The target, an aspartyl-tRNA amidotransferase from the Patescibacteria group, or possibly one domain of it: MDTRERMDKDFTGAVKARDAFAVSALRMLRAALKNAEIEKMSALVEDDVVDVISREIKKVRDSLESFESAGRTDLADKARQEIEIISRYQPTQLTDDEIRSVIKKVIADLSGNGTMNFGQVMSGVTKETKGHASGTRVSQLVKDELSSTAP

The starting design, a helical minibinder of 70 residues: MSPKRRRIIEALDGMERIYRKAVAEGLSPEGYEEYENLFAEAYKLSRDEIDLPAELLRISDLFDDWLMAQ

Here is the predicted structure of the unmutated complex.
């Protein structure tokens, strides 16, 4: 069962169970997928769905940080519950060791093309890890790897 | 009023109309699909608006509470 099919089944189940938080969070996530499909002008493949979920989680986390800074605990609590529900549809996340392996591969691939910088490594690693690793975690591990090999 | 803000308000008005019709007459598959389309449009457009996300959530919560009670 692909992620979107599982999500739609869970939405129907949440309505039947009268689970208000799950219904609300899944309605928003399903809306994001519908909008991505409209923008693509064709059916989403699993990689598209993973991208949408990752972007939605990031946006809710950014909103959570803003709500906390503004003292809006009512909105912050709601955002935390949304993240918890949406996170159920993320693919299995790569371990730090798996991310480091990707970083080393990308660095090796780029070393044959002249000057290598943080941006080039980040771009390659983000492409390879697509939805399986937090951008923040990848950024930190790339910085660590480039610092350990820098003069 | 910006054209983007007008579109958001129109989508919210449409959602509310479908909600009221559903309460009075029941919900058709066509009405449900139209509601989901309007929600998705308002959700997309309201991300950058300060006061409209709360109104979107208020209307969607009313609809979802009604739906769960059916």
């Amino acid at each position: 069962m692909d992620t979107r099919e599982r999500m739609d089944k869970d939405f129907t189940g949440a309505v039947k169970a009268r689970d208000a938080f799950a219904v609300s969070a899944l309605r928003m996530l399903r809306a994001a997928l519908k909008n991505a499909e409209i923008e693509k002008m064709s059916a989403l493949v699993e990689d598209d769905v993973v991208d949408v979920i990752s972007r939605e989680i990031k946006k809710v986390r950014d909103s959570l940080e803003s709500f906390e800074s503004a003292g809006r605990t009512d909105l912050a609590d709601k955002a935390r519950q949304e993240i918890e529900i949406i996170s159920r549809y993320q693919p299995t996340q790569l371990t730090d060791d798996e991310i480091r392996s990707v970083i080393k591969k990308v660095i090796a691939d780029l070393s044959g093309n002249g000057t290598m910088n943080f941006g080039q490594v980040m771009s390659g690693v983000t492409k390879e890890t697509k939805g399986h690793a937090s951008g923040t975690r990848v950024s930190q591990l790339v910085k660590d790897e480039l610092s350990s090999t820098a003069p | 009023m910006s054209p983007k803000r007008r579109r958001i308000i129109e989508a919210l008005d449409g959602m509310e109309r479908i909600y009221r019709k559903a309460v009075a007459e029941g919900l058709s598959p066509e009405g449900y699909e139209e509601y989901e389309n309007l929600f998705a449009e308002a959700y997309k457009l309201s991300r950058d608006e300060i006061d409209l996300p709360a109104e979107l959530l208020r209307i969607s919560d009313l609809f979802d509470d009604w739906l769960m009670a059916q």

The site was mostly helical, with nonpolar side chains set among charged ones. From the binder's second helix, Phe39 and Tyr43 covered the target's Met28 and Ala31, while Glu36, Asn37 and Arg47 met charged target residues nearby. From the third helix, Asp64 paired with the target's Arg27, and Leu67 and Met68 rested on a patch around the target's Val15.

All structures and changes in binding described here came from computation, not measurement. Each variant was made from the best design up to that point, called the parent, and compared with it.

The first variant carried Tyr43 to Met and Asp61 to His, and was predicted to fall far short of the parent in binding. Tyr43 had lain against the target's Met28 and Ala31 and hydrogen-bonded to its Glu56, whereas Asp61 had no consistent partner. The variant could not be placed reliably on the target. Methionine offers nonpolar surface but has neither a ring nor a hydroxyl, so losing the tyrosine was a plausible cause, although the two mutations were not separated.

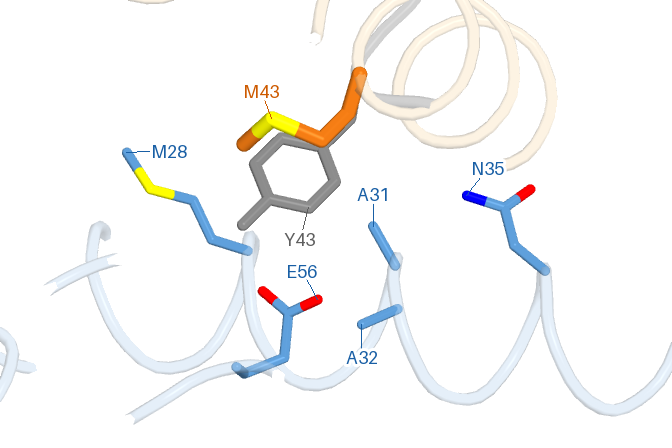
Tyr43 to Met, overlaid on the parent's pose near target Met28, Ala31 and Glu56, with the old side chain in gray, the new one in orange and target residues in blue. Only one of the repeated predictions is pictured each time, with dashes for its possible hydrogen bonds; the text counts only contacts that most of the models share.

Changing Glu36 to Trp and Leu57 to Lys gave a much weaker predicted binder. In the parent, Glu36 formed salt bridges with the target's Arg27 and Arg30, and Leu57 on the third helix just grazed its Met28. No dependable bound arrangement emerged for the variant. Tryptophan removed the negative charge facing the arginines, and lysine put a positive charge near a nonpolar side chain. Either could have done the damage.

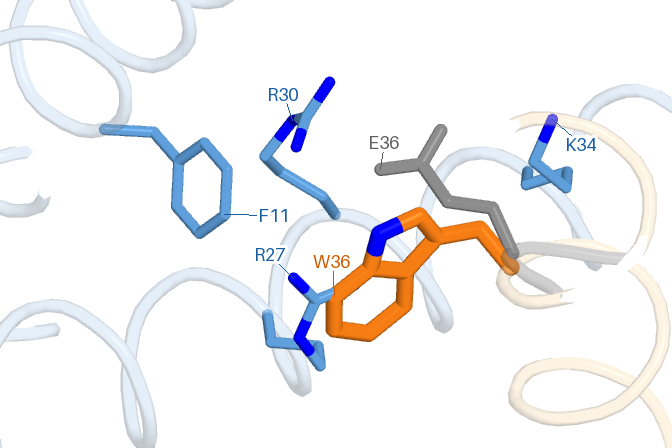
Glu36 to Trp, overlaid on the parent's pose near target Phe11, Arg27, Arg30 and Lys34.

With Glu36 to His and Arg47 to Gln in place, computed binding was far weaker than the parent's. These second-helix residues had formed salt bridges in separate parts of the site, Glu36 with the target's Arg27 and Arg30, and Arg47 with its Glu56. Histidine and glutamine can make hydrogen bonds but cannot reproduce those charge pairs. Losing both attachments at once may explain why the variant's position on the target was left unresolved.

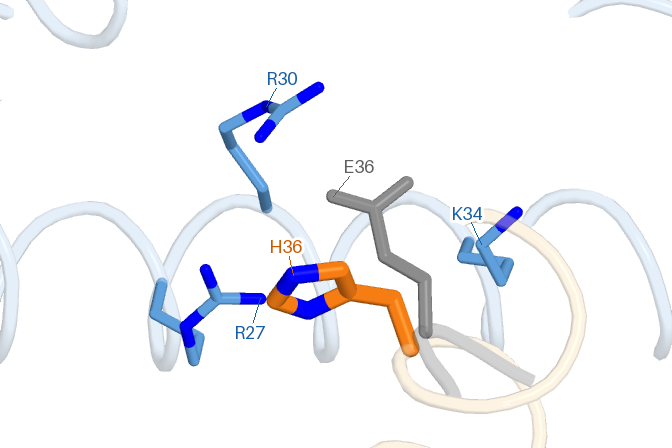
Glu36 to His, overlaid on the parent's pose near target Arg27, Arg30 and Lys34.

When Met68 to Tyr was introduced, the prediction was a severe impairment of binding. Met68, near the end of the third helix, had nestled among the target's Val15, Arg18, Ala20 and Val23, with a backbone hydrogen bond to Arg18. This mutation alone was enough to leave the complex uncertain. A flexible methionine can follow an uneven surface, and a rigid, broader tyrosine probably could not fit the same space.

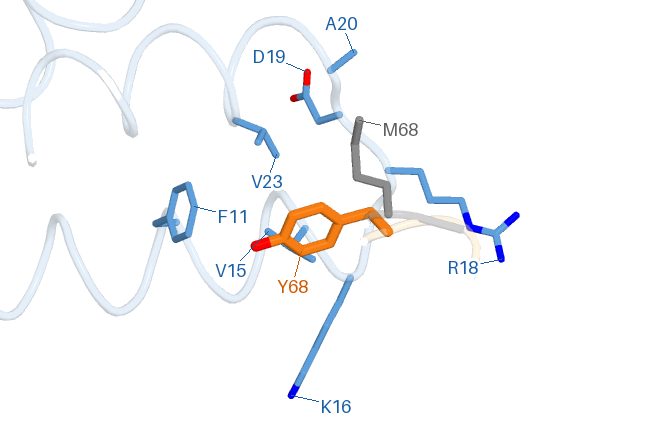
Met68 to Tyr, overlaid on the parent's pose near target Val15, Arg18, Ala20 and Val23.

The Ser60 to Gly variant was expected to bind on par with the parent. Neither residue made a lasting contact with the target from this position in the third helix. Glycine generally destabilizes helices, but any such cost did not show here. The starting design remained the parent.

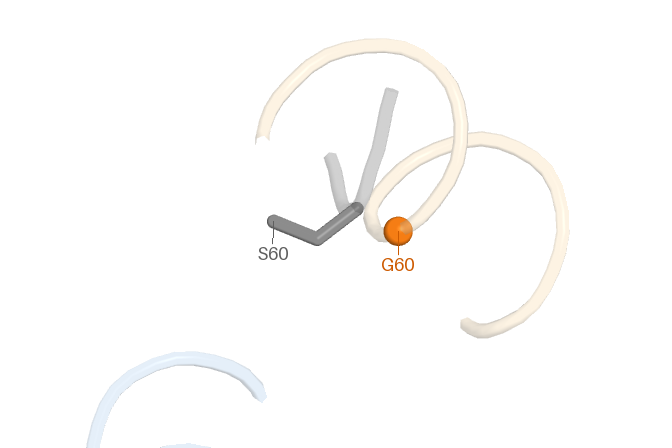
Ser60 to Gly, with no target residue close enough to be drawn.

A binder carrying Met15 to Leu and Lys21 to Arg outperformed the parent in predicted binding. Both positions lay in the first helix and had no steady hold on the target before or after. Elsewhere, the binder's Glu36 lost its salt bridge to target Arg27 while keeping the one to Arg30, so the contacts did not explain the gain. An effect on the binder's own fold was possible, but neither mutation could be credited alone. Both were carried forward in the new parent.

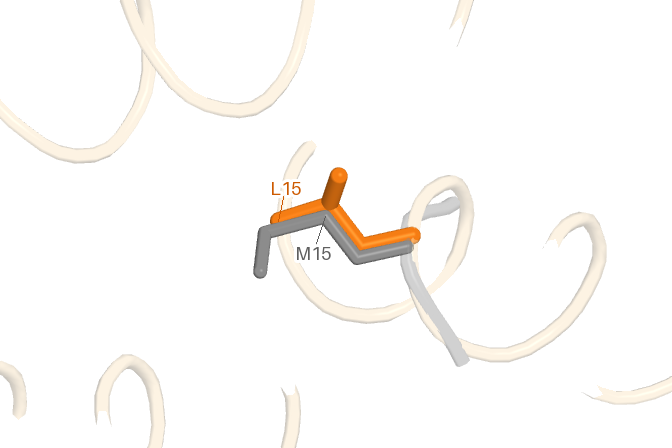
Met15 to Leu, with no target residue near enough to appear.

Changing Ala40 to Arg left a far weaker binder in the prediction. Ala40, in the second helix, had sat against the target's Ala31 and Lys34 and made a backbone hydrogen bond to its Asn35. No convincing complex was found with arginine there. The long side chain probably lacked room where the helices approached closely, and its charge may also have been repelled by target Lys34.

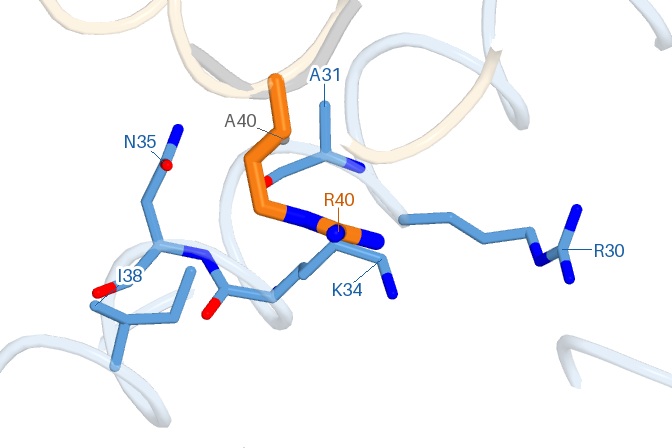
Ala40 to Arg, overlaid on the parent's pose near target Ala31, Lys34 and Asn35.

With Ala40 to His and Met68 to Leu together, modelled binding dropped far below the parent's, and the new contacts could not be established. Histidine brought a ring to the spot where a methyl group had met the target's Ala31 and Lys34. Leucine kept position 68 nonpolar, but it is shorter than methionine and branched, and may have fitted less well by the target's Val15 and Val23. The share of each mutation remained unknown.

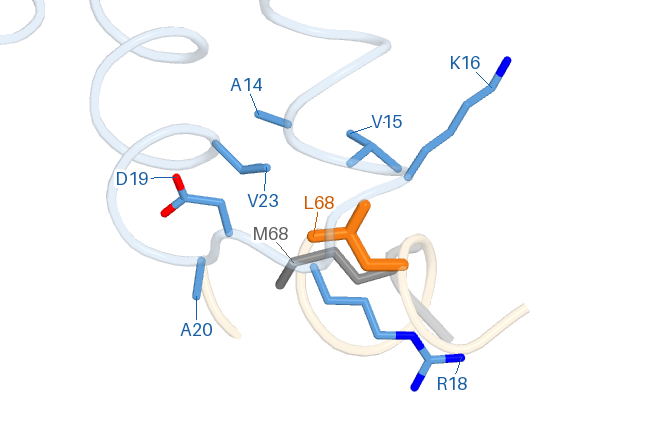
Met68 to Leu, overlaid on the parent's pose near target Val15, Arg18, Ala20 and Val23.

When Ala40 to Arg was combined with Glu41 to Lys, the computed verdict was a large loss of binding. Glu41 had only brushed the target's Asn35, and the variant found no well-defined seat on the target. Because arginine at position 40 had been very damaging alone, this said little about Lys41 except that it provided no rescue.

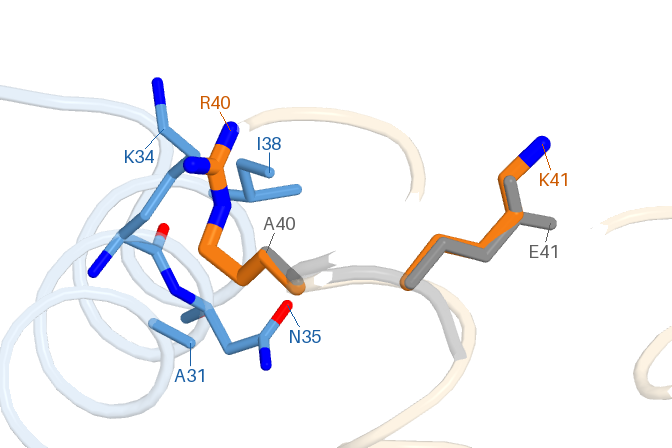
Ala40 to Arg and Glu41 to Lys, overlaid on the parent's pose near target Ala31, Lys34, Asn35 and Ile38.

Once Arg47 to Trp was introduced, the predicted interaction weakened. Tryptophan still lay against the target's Lys59, and it removed the close approach of like charges there, but the salt bridge to target Glu56 was gone. A new hydrogen bond from the binder's Tyr32 to target Arg30 did not make up the difference. The pairing with Glu56 appeared to be worth more than relief from the neighboring positive charge.

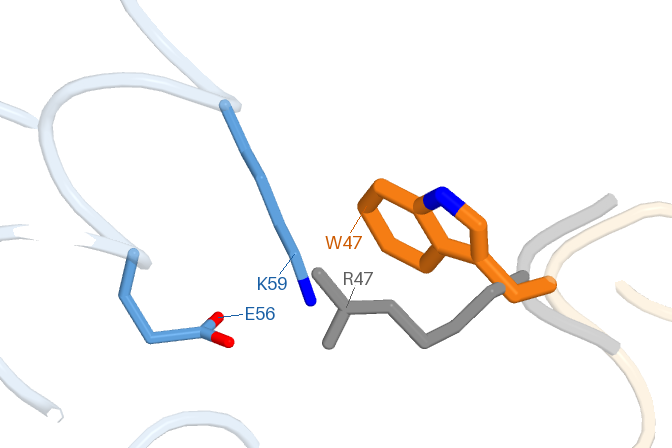
Arg47 to Trp, beside target Glu56 and Lys59.

The Asn37 to Asp variant was expected to bind more weakly than the parent. At this second-helix position, a hydrogen bond to the target's Lys34 became a salt bridge, which looked favorable and so did not account for the result. A charged group costs more to strip of water, and this one sat next to the binder's own Glu36. Either effect might have outweighed the new attraction.

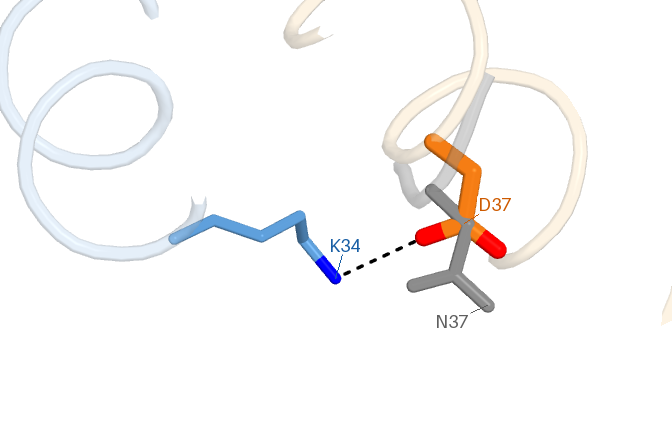
Asn37 to Asp, beside target Lys34.

The binder carrying Ser60 to Pro greatly underperformed the parent in modelled binding. In this parent, Ser60 made only glancing contact with the target's Arg27, and with proline there the binding geometry became uncertain. Since glycine had been tolerated, loss of the serine hydroxyl was an unlikely cause. More likely, proline, which lacks a backbone amide hydrogen, distorted the middle of the third helix.

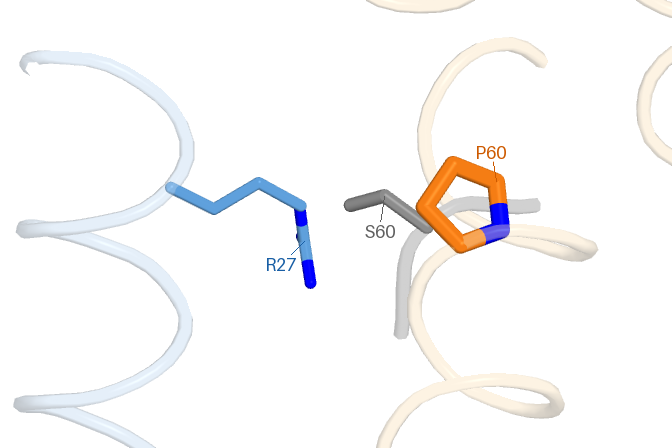
Ser60 to Pro, near target Arg27.

Changing Asp64 to Asn produced a stronger predicted binder. The side chain still rested on the target's Val23 and Arg27, but its salt bridge to Arg27 became a hydrogen bond. The binder's Leu67 gained contact with target Phe11, while its Met68 lost the backbone hydrogen bond to target Arg18. A neutral amide may have been easier to bury beside valine, and the added nonpolar packing may have helped. As at position 37, asparagine was favored over aspartate. This variant became the parent.

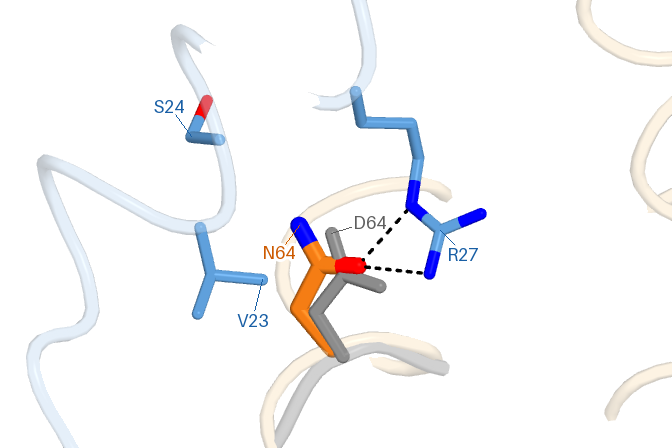
Asp64 to Asn, beside target Val23, Ser24 and Arg27.

With Glu36 to Asn and Asp61 to Lys in place, binding was computed to be much weaker than for the parent. Glu36 had held a salt bridge to the target's Arg30, and Asp61 had lightly touched its Ser24. The variant yielded no trustworthy complex. Together the mutations made the binder more positive opposite a site rich in arginine and lysine, a plausible reason for the loss, though neither was tested alone.

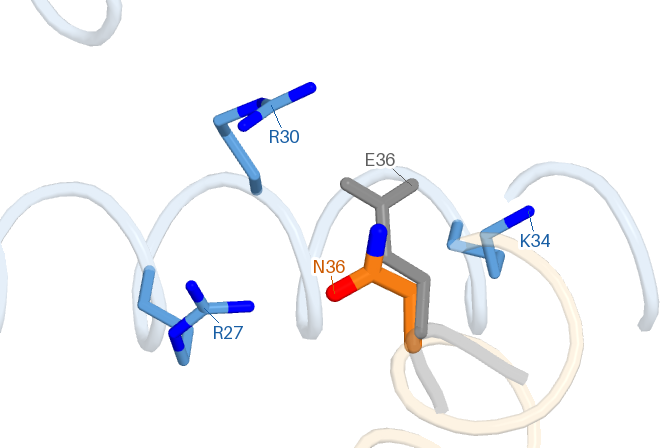
Glu36 to Asn, overlaid on the parent's pose near target Arg27, Arg30 and Lys34.

When Pro53 to Tyr was introduced, the prediction was improved binding. Proline, early in the third helix, had no regular target contact, whereas tyrosine reached the target's Phe67. Along the same helix, Ala54 now met target Leu75, Leu57 met target Met28, and Asp61 formed a salt bridge with target Lys78, although the binder's Leu52 lost its contact with Met28. Packing one aromatic ring against another may have drawn more of the helix onto the target, and removing proline may also have let the backbone adjust. Tyr53 was kept in the new parent.

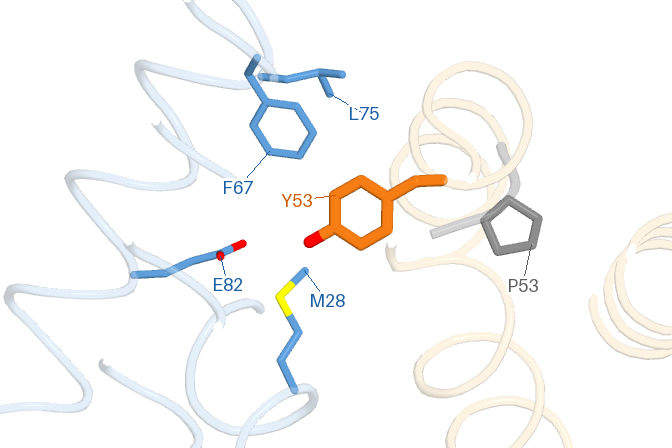
Pro53 to Tyr, near target Met28, Phe67, Leu75 and Glu82.

Once Phe39 to Leu was introduced, the modelled interaction persisted at about the same strength. Leucine kept the packing against the target's Arg27 and Met28 but no longer reached its Ala31. The binder's Asn64 picked up packing against target Arg27, and its Leu57 lost that against target Met28. A smaller nonpolar side chain thus seemed sufficient, but it offered no advantage and Phe39 stayed.

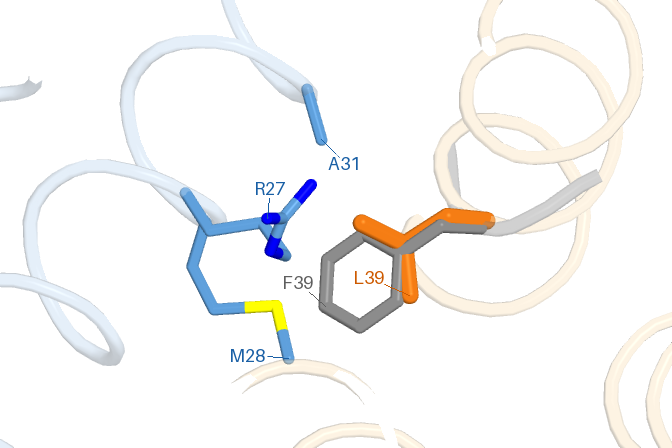
Phe39 to Leu, beside target Arg27, Met28 and Ala31.

The Ala40 to Ser variant was predicted to bind about as well as the parent. Serine preserved both the contact with the target's Ala31 and Lys34 and the backbone hydrogen bond to its Asn35. Set beside the arginine and histidine variants, this suggested that small size mattered more here than a strictly nonpolar surface. The mutation was not kept.

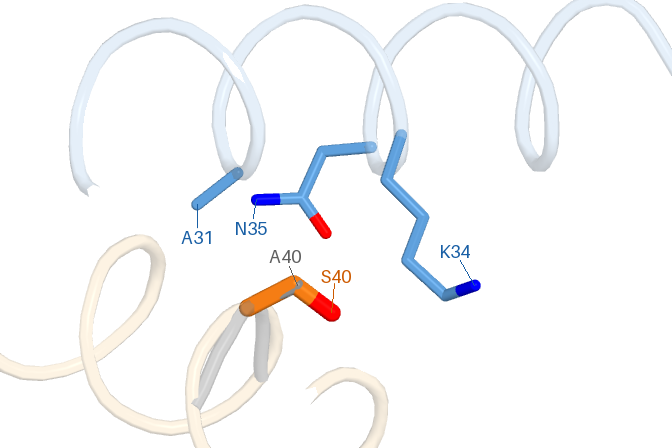
Ala40 to Ser, beside target Ala31, Lys34 and Asn35.

The best design overall combined Met15 to Leu, Lys21 to Arg, Pro53 to Tyr and Asp64 to Asn. It was predicted to bind far better than the starting design, with a confidently modelled interface.

Its sequence: MSPKRRRIIEALDGLERIYRRAVAEGLSPEGYEEYENLFAEAYKLSRDEIDLYAELLRISDLFNDWLMAQ

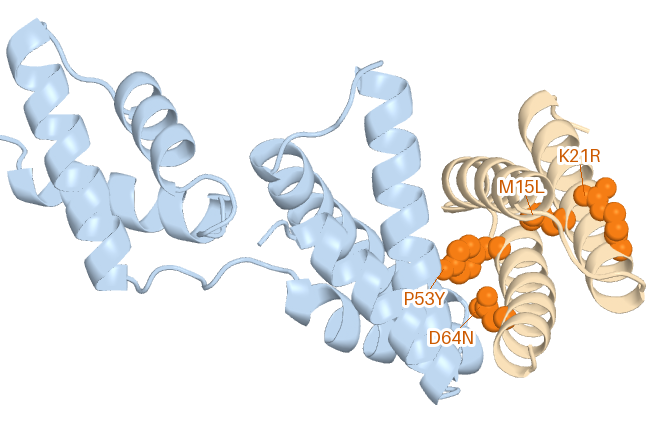
The whole final complex, with the target in pale blue, the binder in pale orange and the side chains that differ from the start as orange spheres.

On the binder's second helix, the predictions favored a nonpolar center flanked by polar partners. Phenylalanine or leucine served at position 39 over the target's Met28, and alanine or serine at position 40 against its Ala31. Asn37 was preferred to aspartate opposite target Lys34, and Arg47 to tryptophan opposite target Glu56. Glu36, paired with target Arg30, and Tyr43, spanning target Met28 and Glu56, also looked worth keeping, though they were only ever changed alongside other residues.

On the third helix, the predictions favored an aromatic Tyr53 against the target's Phe67, a neutral Asn64 beside its Val23 and Arg27, and a flexible Met68 next to Leu67 on the patch around its Val15. Binder Asp51 and Asp61 completed the interface by pairing with target Arg72 and Lys78, and away from the site the binder's Leu15 and Arg21 were favored as a pair. The changes to avoid were a large residue at position 40, tyrosine at position 68, proline in the middle of the third helix and, less certainly, the loss of negative charge facing the target's arginines.